# Side-chain replacements in a minibinder against a HIT family protein

Target, a gammaproteobacterial HIT family protein: MDCVFCQIGQGRAPAARVFEDEHCCAFMDIHPLGRGHVLVIPKTHVVQITELSDPVSNHLFSVARNILKAQRVVGWGVDGTNLLINDGKAANQTLPHTHIHVIPREKGDSLKSAGRLLLHVTGLFGPKTRPHILQEQAEALRNALETPSG

Starting binder, 67 residues: DDEFDEMDEDDDSEFTIFLYMLKKLDKQIKKLKKLIKEGASSEEIKDTLRKVIMLAFFLAIMYANNQ

Computed backbone of the complex, before any changes:
């Protein structure tokens, strides 16, 4: 199957990678719904989250939580984060490879965030972030993940 | 023929999103006119018209809420 998320998870497609282990990969969303928006995927190709084993599902969430913490170390989403899975067509899942969105929120961003979401769900997609900025953001998150708290 | 399809992440203001959405509205209106002139399918025309209406409505909300 020519799934772009599978290719990213296997290192065969470019991405601004934040984290990777045996079961999971995390990378920057190129059409972010908020500054520093990260996608967390299992390397196993399944469409919906309910198709993953319990250990992999639990690990996927643990990775997403660690990404959220790293975002706050960098200064993104200090006042809030949306942790979201669009699981199924009715939930606007557009790519058939399950993924967790980790979306930093900022005070006063409700209309801006809703506008980006409207663009996304209508298929018009919001602005792309320039690749070098995505790589800089990914590097900052990688560094935050490598620094033990305390 | 503007190409503001890419923006700097650090220029993430509400005004910037407003201008981006306004540009998308303009493109959808032009697409709608072309589809009607070419006799495109009702489904294509309705899909494009829906996007025009949704963008215009949201832009109006953003403008009215900008106090």
């Amino acid at each position: 199957m020519d799934c772009v998320f599978c290719q990213i998870g296997q290192g065969r497609a470019p991405a601004a990678r934040v984290f990777e282990d045996e079961h999971c990969c995390a990378f920057m969303d190129i059409h972010p719904l908020g500054r520093g928006h990260v996608l967390v995927i299992p390397k196993t190709h399944v469409v919906q989250i309910t198709e993953l084993s319990d250990p992999v599902s639990n690990h996927l969430f643990s990775v997403a939580r660690n990404i959220l913490k790293a975002q706050r170390v960098v200064g993104w989403g200090v006042d809030g984060t949306n942790l979201l899975i669009n699981d199924g067509k009715a939930a606007n899942q557009t790519l058939p490879h399950t993924h967790i969105h980790v979306i930093p929120r900022e005070k006063g961003d409700s209309l801006k965030s809703a506008g980006r979401l409207l663009l996304h769900v209508t298929g018009l997609f919001g602005p792309k972030t320039r690749p070098h900025i995505l790589q800089e953001q990914a590097e900052a998150l990688r560094n935050a993940l490598e620094t033990p708290s305390g | 023929d503007d190409e503001f399809d890419e923006m700097d992440e650090d220029d993430d203001s509400e005004f910037t999103i407003f201008l981006y959405m306004l540009k998308k509205l303009d493109k959808q209106i032009k697409k709608l006119k072309k589809l009607i002139k070419e006799g495109a399918s009702s489904e294509e025309i309705k899909d494009t018209l829906r996007k025009v209406i949704m963008l215009a409505f949201f832009l109006a909300i953003m403008y009215a809420n900008n106090q």

The site combines a largely hydrophobic helical face of the target (L111 to T122), the following loop (L124 to R130), and nearby R35, I133 and Q137. The binder meets it with an acidic N-terminal loop and two helices. All structures and outcomes are computed rather than measured, with binding changes taken from a model's assessment of each interface. Each round modifies the best design so far, called the template.

## The binder's C-terminal end and N-terminal loop

In round 1, N66->L is expected to make little difference. Neither side chain, at the end of helix 2, keeps contact with the target, and the template stands.

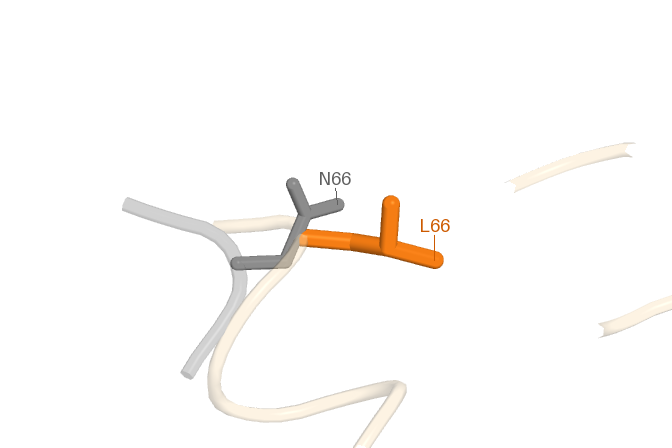
N66->L has no target residue near enough to draw; close-ups show old side chains in gray, new ones in orange and target residues in blue. Dashes in these pictures mark polar contacts in a single prediction; the text follows the consensus of the predictions, so the two can differ.

Round 2 tests E9->P in the loop, with an expected neutral effect. The glutamate lies against target R35 and I133, the proline against T129 and I133. The exchange appears even and is not kept.

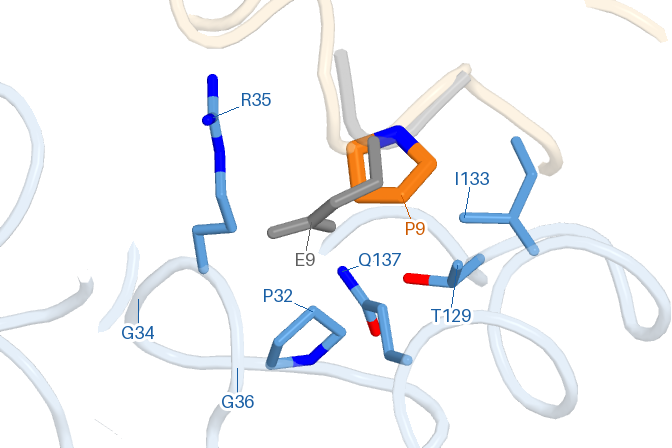
E9->P with target residues including R35, T129 and I133.

E9->Q, in round 3, should also leave binding about the same and is set aside. Glutamine loses the contacts with target R35 and I133, suggesting that they contribute little here.

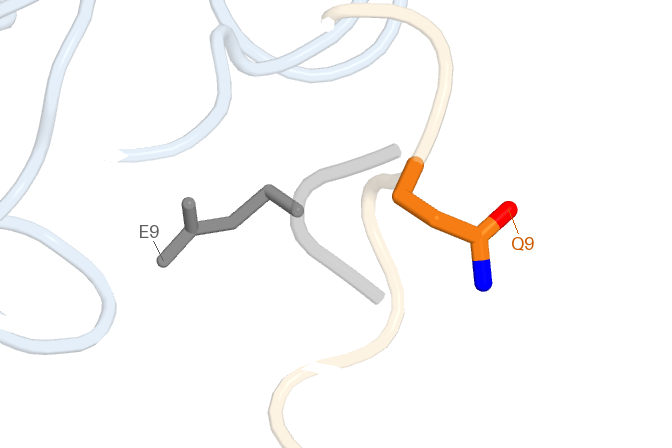
E9->Q, with the old binder laid onto the new pose and no target residue within drawing range.

Round 4 introduces E6->Y, which is expected to help. Where glutamate only grazes target K128, tyrosine rests against K128, T129 and R130. Its ring probably suits the long aliphatic stems of lysine and arginine. Y6 enters the template.

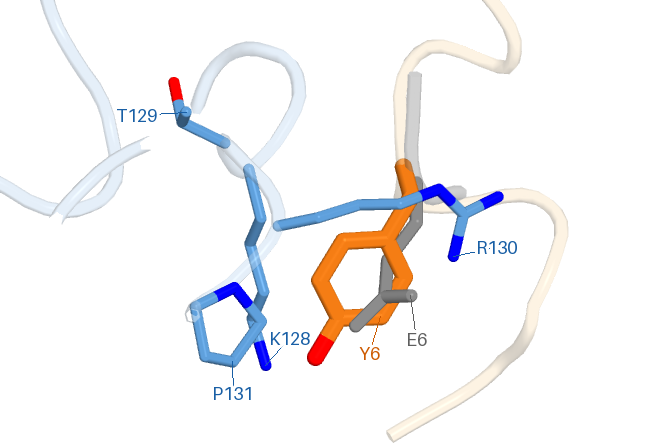
E6->Y beside target K128, T129, R130 and P131.

## The target's helical face

Round 5 combines E14->W, M21->D and F58->L and is expected to hurt greatly. In the template, E14 and M21 of helix 1 touch target L111 and G115/L119, respectively, while F58 of helix 2 covers A114, G115 and L118. The variant has no reliable pose and is discarded. A charge against L119 or reduced bulk at 58 could be responsible, but the replacements cannot be separated.

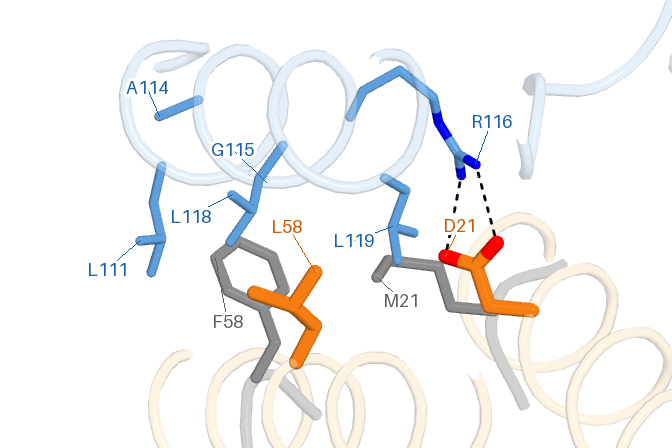
F58->L and M21->D with target L111, A114, G115, R116, L118 and L119.

D11->A with M62->E, in round 6, is likewise expected to hurt badly. Loop residue D11 has no lasting target contact, and M62 of helix 2 only brushes L111. The variant cannot be placed with confidence and is dropped. A carboxylate near L111 may be unfavorable, though such sparse contacts do not explain so large a loss.

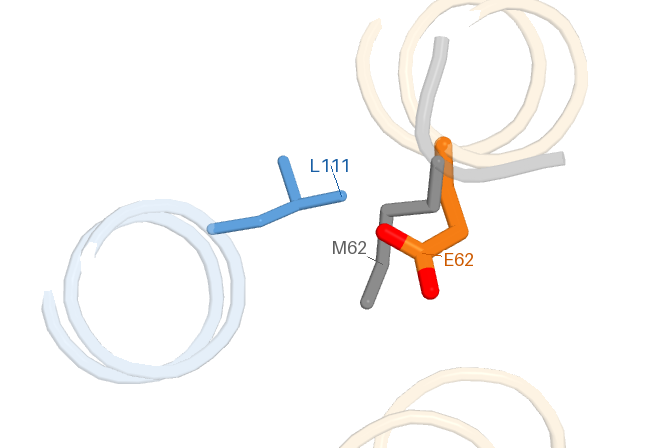
M62->E beside target L111.

In round 7, I17->F in helix 1 is expected to help. Phenylalanine retains isoleucine's contacts with target K112, R116 and P127 and also reaches G115 and L119, plausibly filling the space left by glycine's lack of a side chain. Binder E9 gains a hydrogen bond to Q137, and K24 to the L124 backbone, while D12 loses its salt bridges to K112 and R116 and M21 leaves G115. F17 is carried forward.

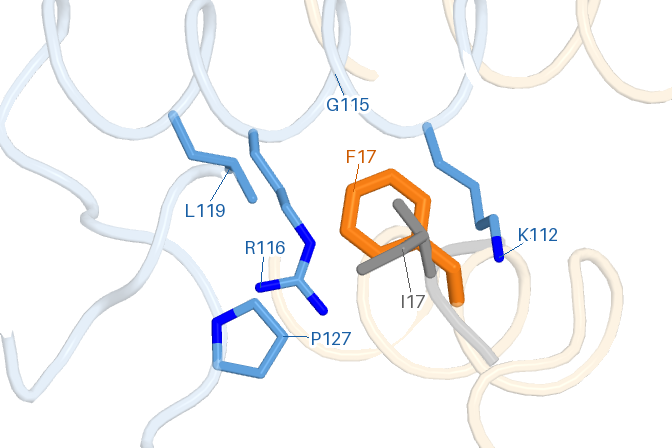
I17->F among target K112, G115, R116, L119 and P127.

Round 8 pairs F17->M with M54->L, for no clear expected change. M17 keeps target G115, R116 and P127 but loses K112 and L119; L54, in helix 2, keeps L118 but loses T122. Binder D12 regains R116, M21 returns to G115 and E14 meets L111, which may compensate. A ring at 17 thus seems dispensable in this combination, but the template is unchanged.

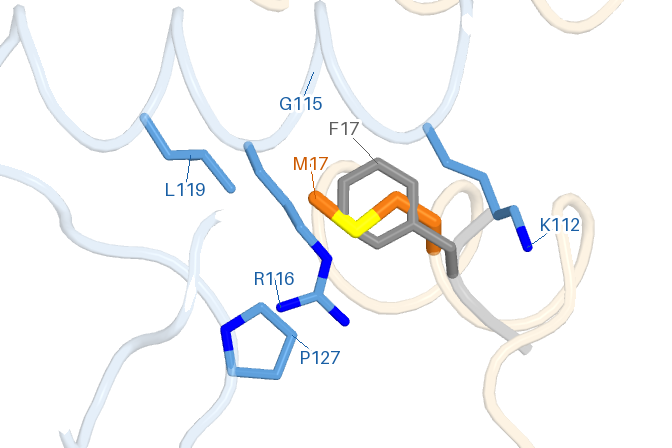
F17->M among target K112, G115, R116, L119 and P127.

## Across the target's loop and helix

M7->I and E9->P together are expected to help in round 9. I7 preserves methionine's packing against target P127 and its backbone hydrogen bond with K128. P9 gives up the glutamate's salt bridge to R35 and hydrogen bond to Q137, but nestles against R35, T129 and I133. Binder D10 now pairs with R35 and D12 with R116, while K51 loses a hydrogen bond to the T122 backbone.

Proline and a β-branched residue may stiffen the loop and so position its acids. E9->P alone was neutral on an earlier template, leaving the source of the gain uncertain. Both replacements are kept.

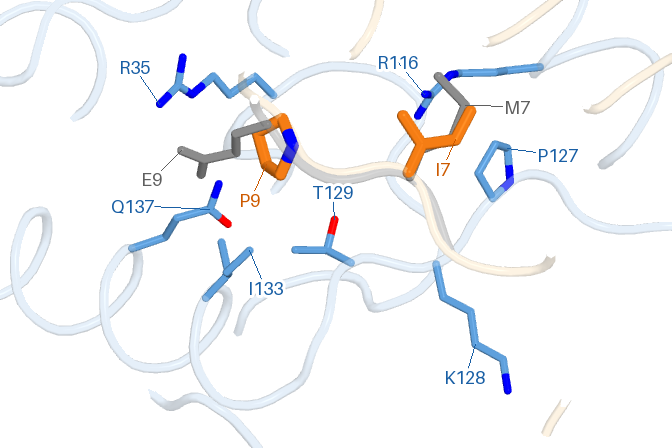
E9->P and M7->I with target residues including R35, P127, K128, T129 and I133.

For round 10, Y6->I, Q28->G and F58->W are expected to hurt considerably. I6 retains only target R130, and G28 loses the L124 contact while placing a poor helix former in helix 1. W58 hydrogen-bonds to the L111 backbone and touches L111 and G115, but no longer covers A114 or L118. Any of these losses could matter, and new contacts from binder D8, M21 and I61 apparently do not offset them. The set is rejected.

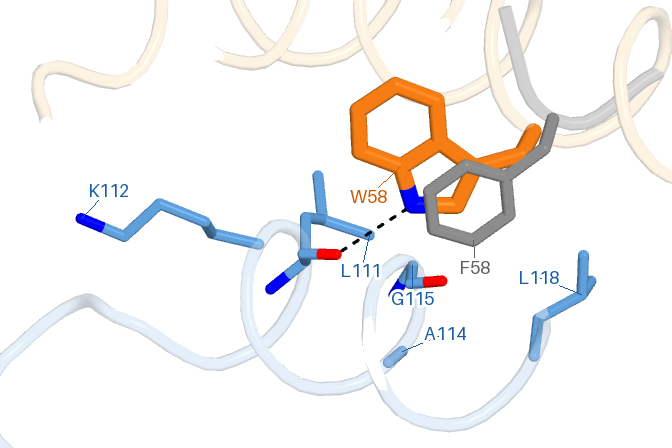
F58->W against target L111, K112, A114, G115 and L118.

Round 11 makes Y6->Q and F17->D, and the pair is expected to hurt severely. No dependable pose emerges, so the template stays. The replacements remove the rings lying against target K128 to R130 and against G115, L119 and P127. Despite nearby K112 and R116, aspartate is probably too short and polar for the latter patch, although its effect is not isolated.

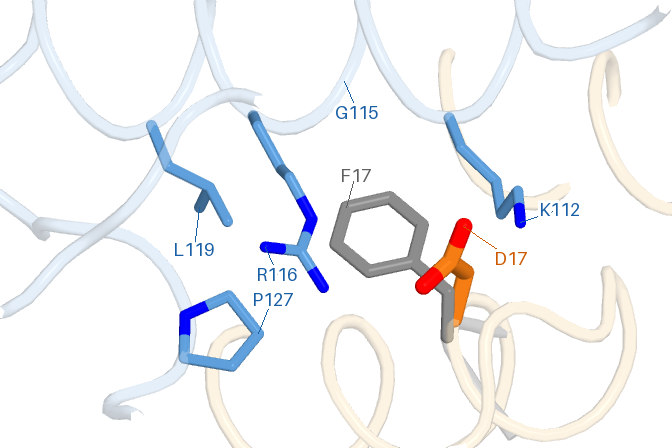
F17->D, laid onto the earlier design's pose, with target K112, G115, R116, L119 and P127.

## Along the binder's helices and the loop junction

I36->V is expected to be neutral in round 12 and is not adopted. Neither version of this helix 1 residue engages the target.

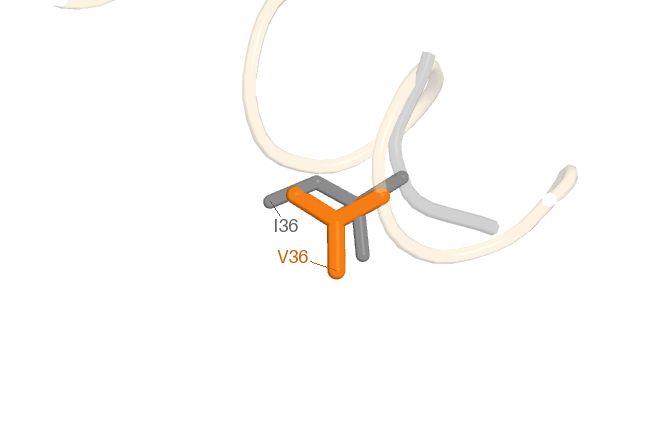
I36->V, with no target residue close enough to draw.

Little change is expected from round 13's E14->D. Glutamate skims target G108, L111 and K112, and the shorter aspartate only K112. Binder K24 gains a hydrogen bond to the F125 backbone without evident benefit, and E14 stays.

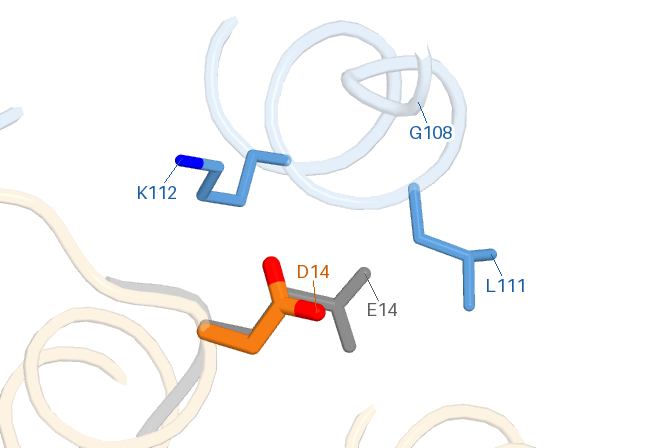
E14->D near target G108, L111 and K112.

Round 14 brings K23->Y, L32->Y and M54->L, which are jointly expected to help. Positions 23 and 32 in helix 1 make no sustained target contact before or after, and L54 touches L118 and T122 more lightly than methionine does. Binder K24 gains the F125 backbone hydrogen bond, but this also appeared in the neutral round 13. The contacts therefore leave the improvement unexplained; an effect on the binder's own fold is possible. All three replacements join the template.

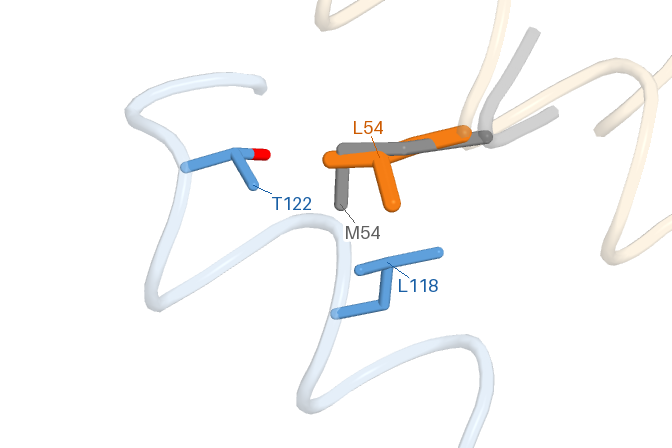
M54->L beside target L118 and T122.

In round 15, S13->N is expected neither to help nor to hurt. Both loop residues make only glancing contact with target K112. Neighboring D12 gains a salt bridge to that lysine with no apparent advantage, and S13 is retained.

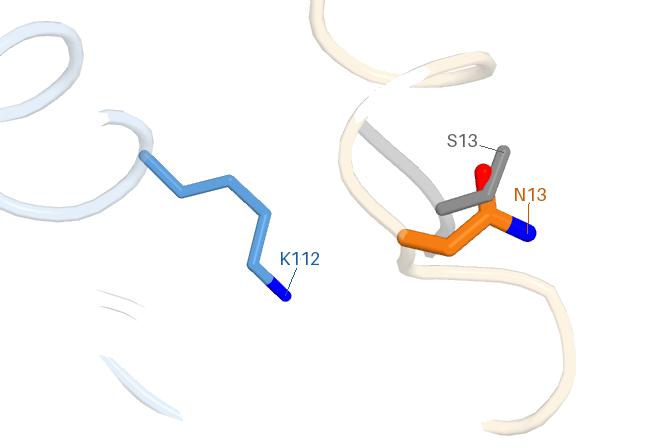
S13->N near target K112.

Round 16 tries N65->H in helix 2, leaving expected binding essentially level. Histidine leans on target L111 as asparagine does, so it seems to add nothing and is not taken up.

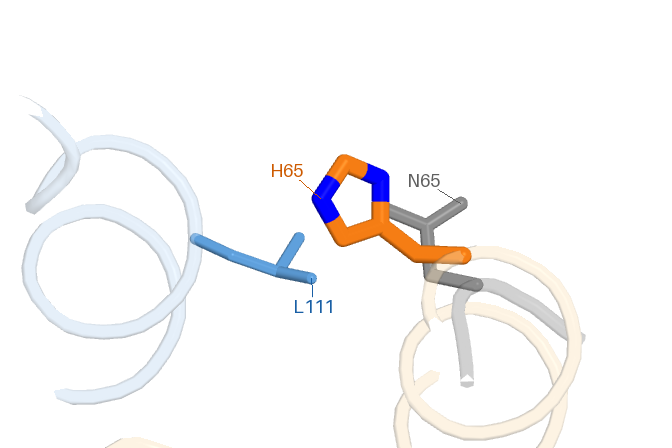
N65->H against target L111.

## The complex and the target's preferences

The best design is that of round 14, carrying E6->Y, M7->I, E9->P, I17->F, K23->Y, L32->Y and M54->L. It is predicted to bind far better than the starting binder, with a confidently modelled interface.

Final binder: DDEFDYIDPDDDSEFTFFLYMLYKLDKQIKKYKKLIKEGASSEEIKDTLRKVILLAFFLAIMYANNQ

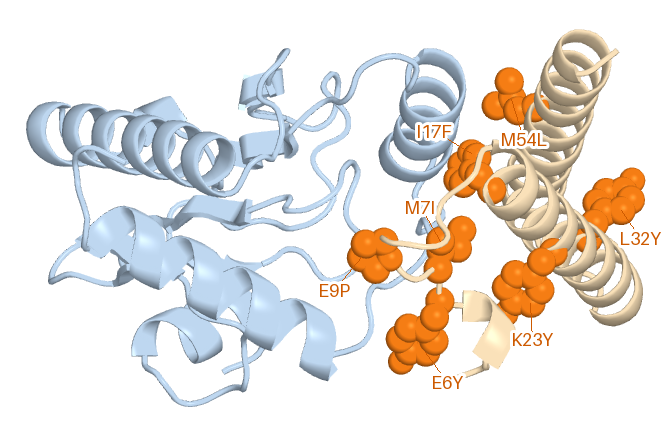
The final complex, with the target in pale blue, the binder in pale orange and side chains that differ from the start as orange spheres.

The predictions favor hydrophobic coverage of the target's helix and adjoining loop. Binder position 17 suits a large nonpolar side chain reaching G115 and P127, with phenylalanine preferred to isoleucine and methionine tolerated alongside L54. F58 covers L111, A114, G115 and L118, supported by M21 on L119, M62 on L111 and L55 on L124. Y20, never varied, both packs against L119 and P127 and hydrogen-bonds to the target loop's backbone.

In the binder's loop, the predictions favor tyrosine at 6 against target K128 to R130, and I7 with P9 as a pair. Backbone hydrogen bonds from D5 and I7 hold K128, while acids meet the target's basic residues: D1 with K128, E3 and D8 with R130, D10 with R35, and D12 with R116.

The predictions disfavor combinations that put acids at 17, 21 or 62, or that replace Y6 or F58, though each of these was tested only alongside other changes. An added salt bridge or hydrogen bond is not in itself a sign of better predicted binding.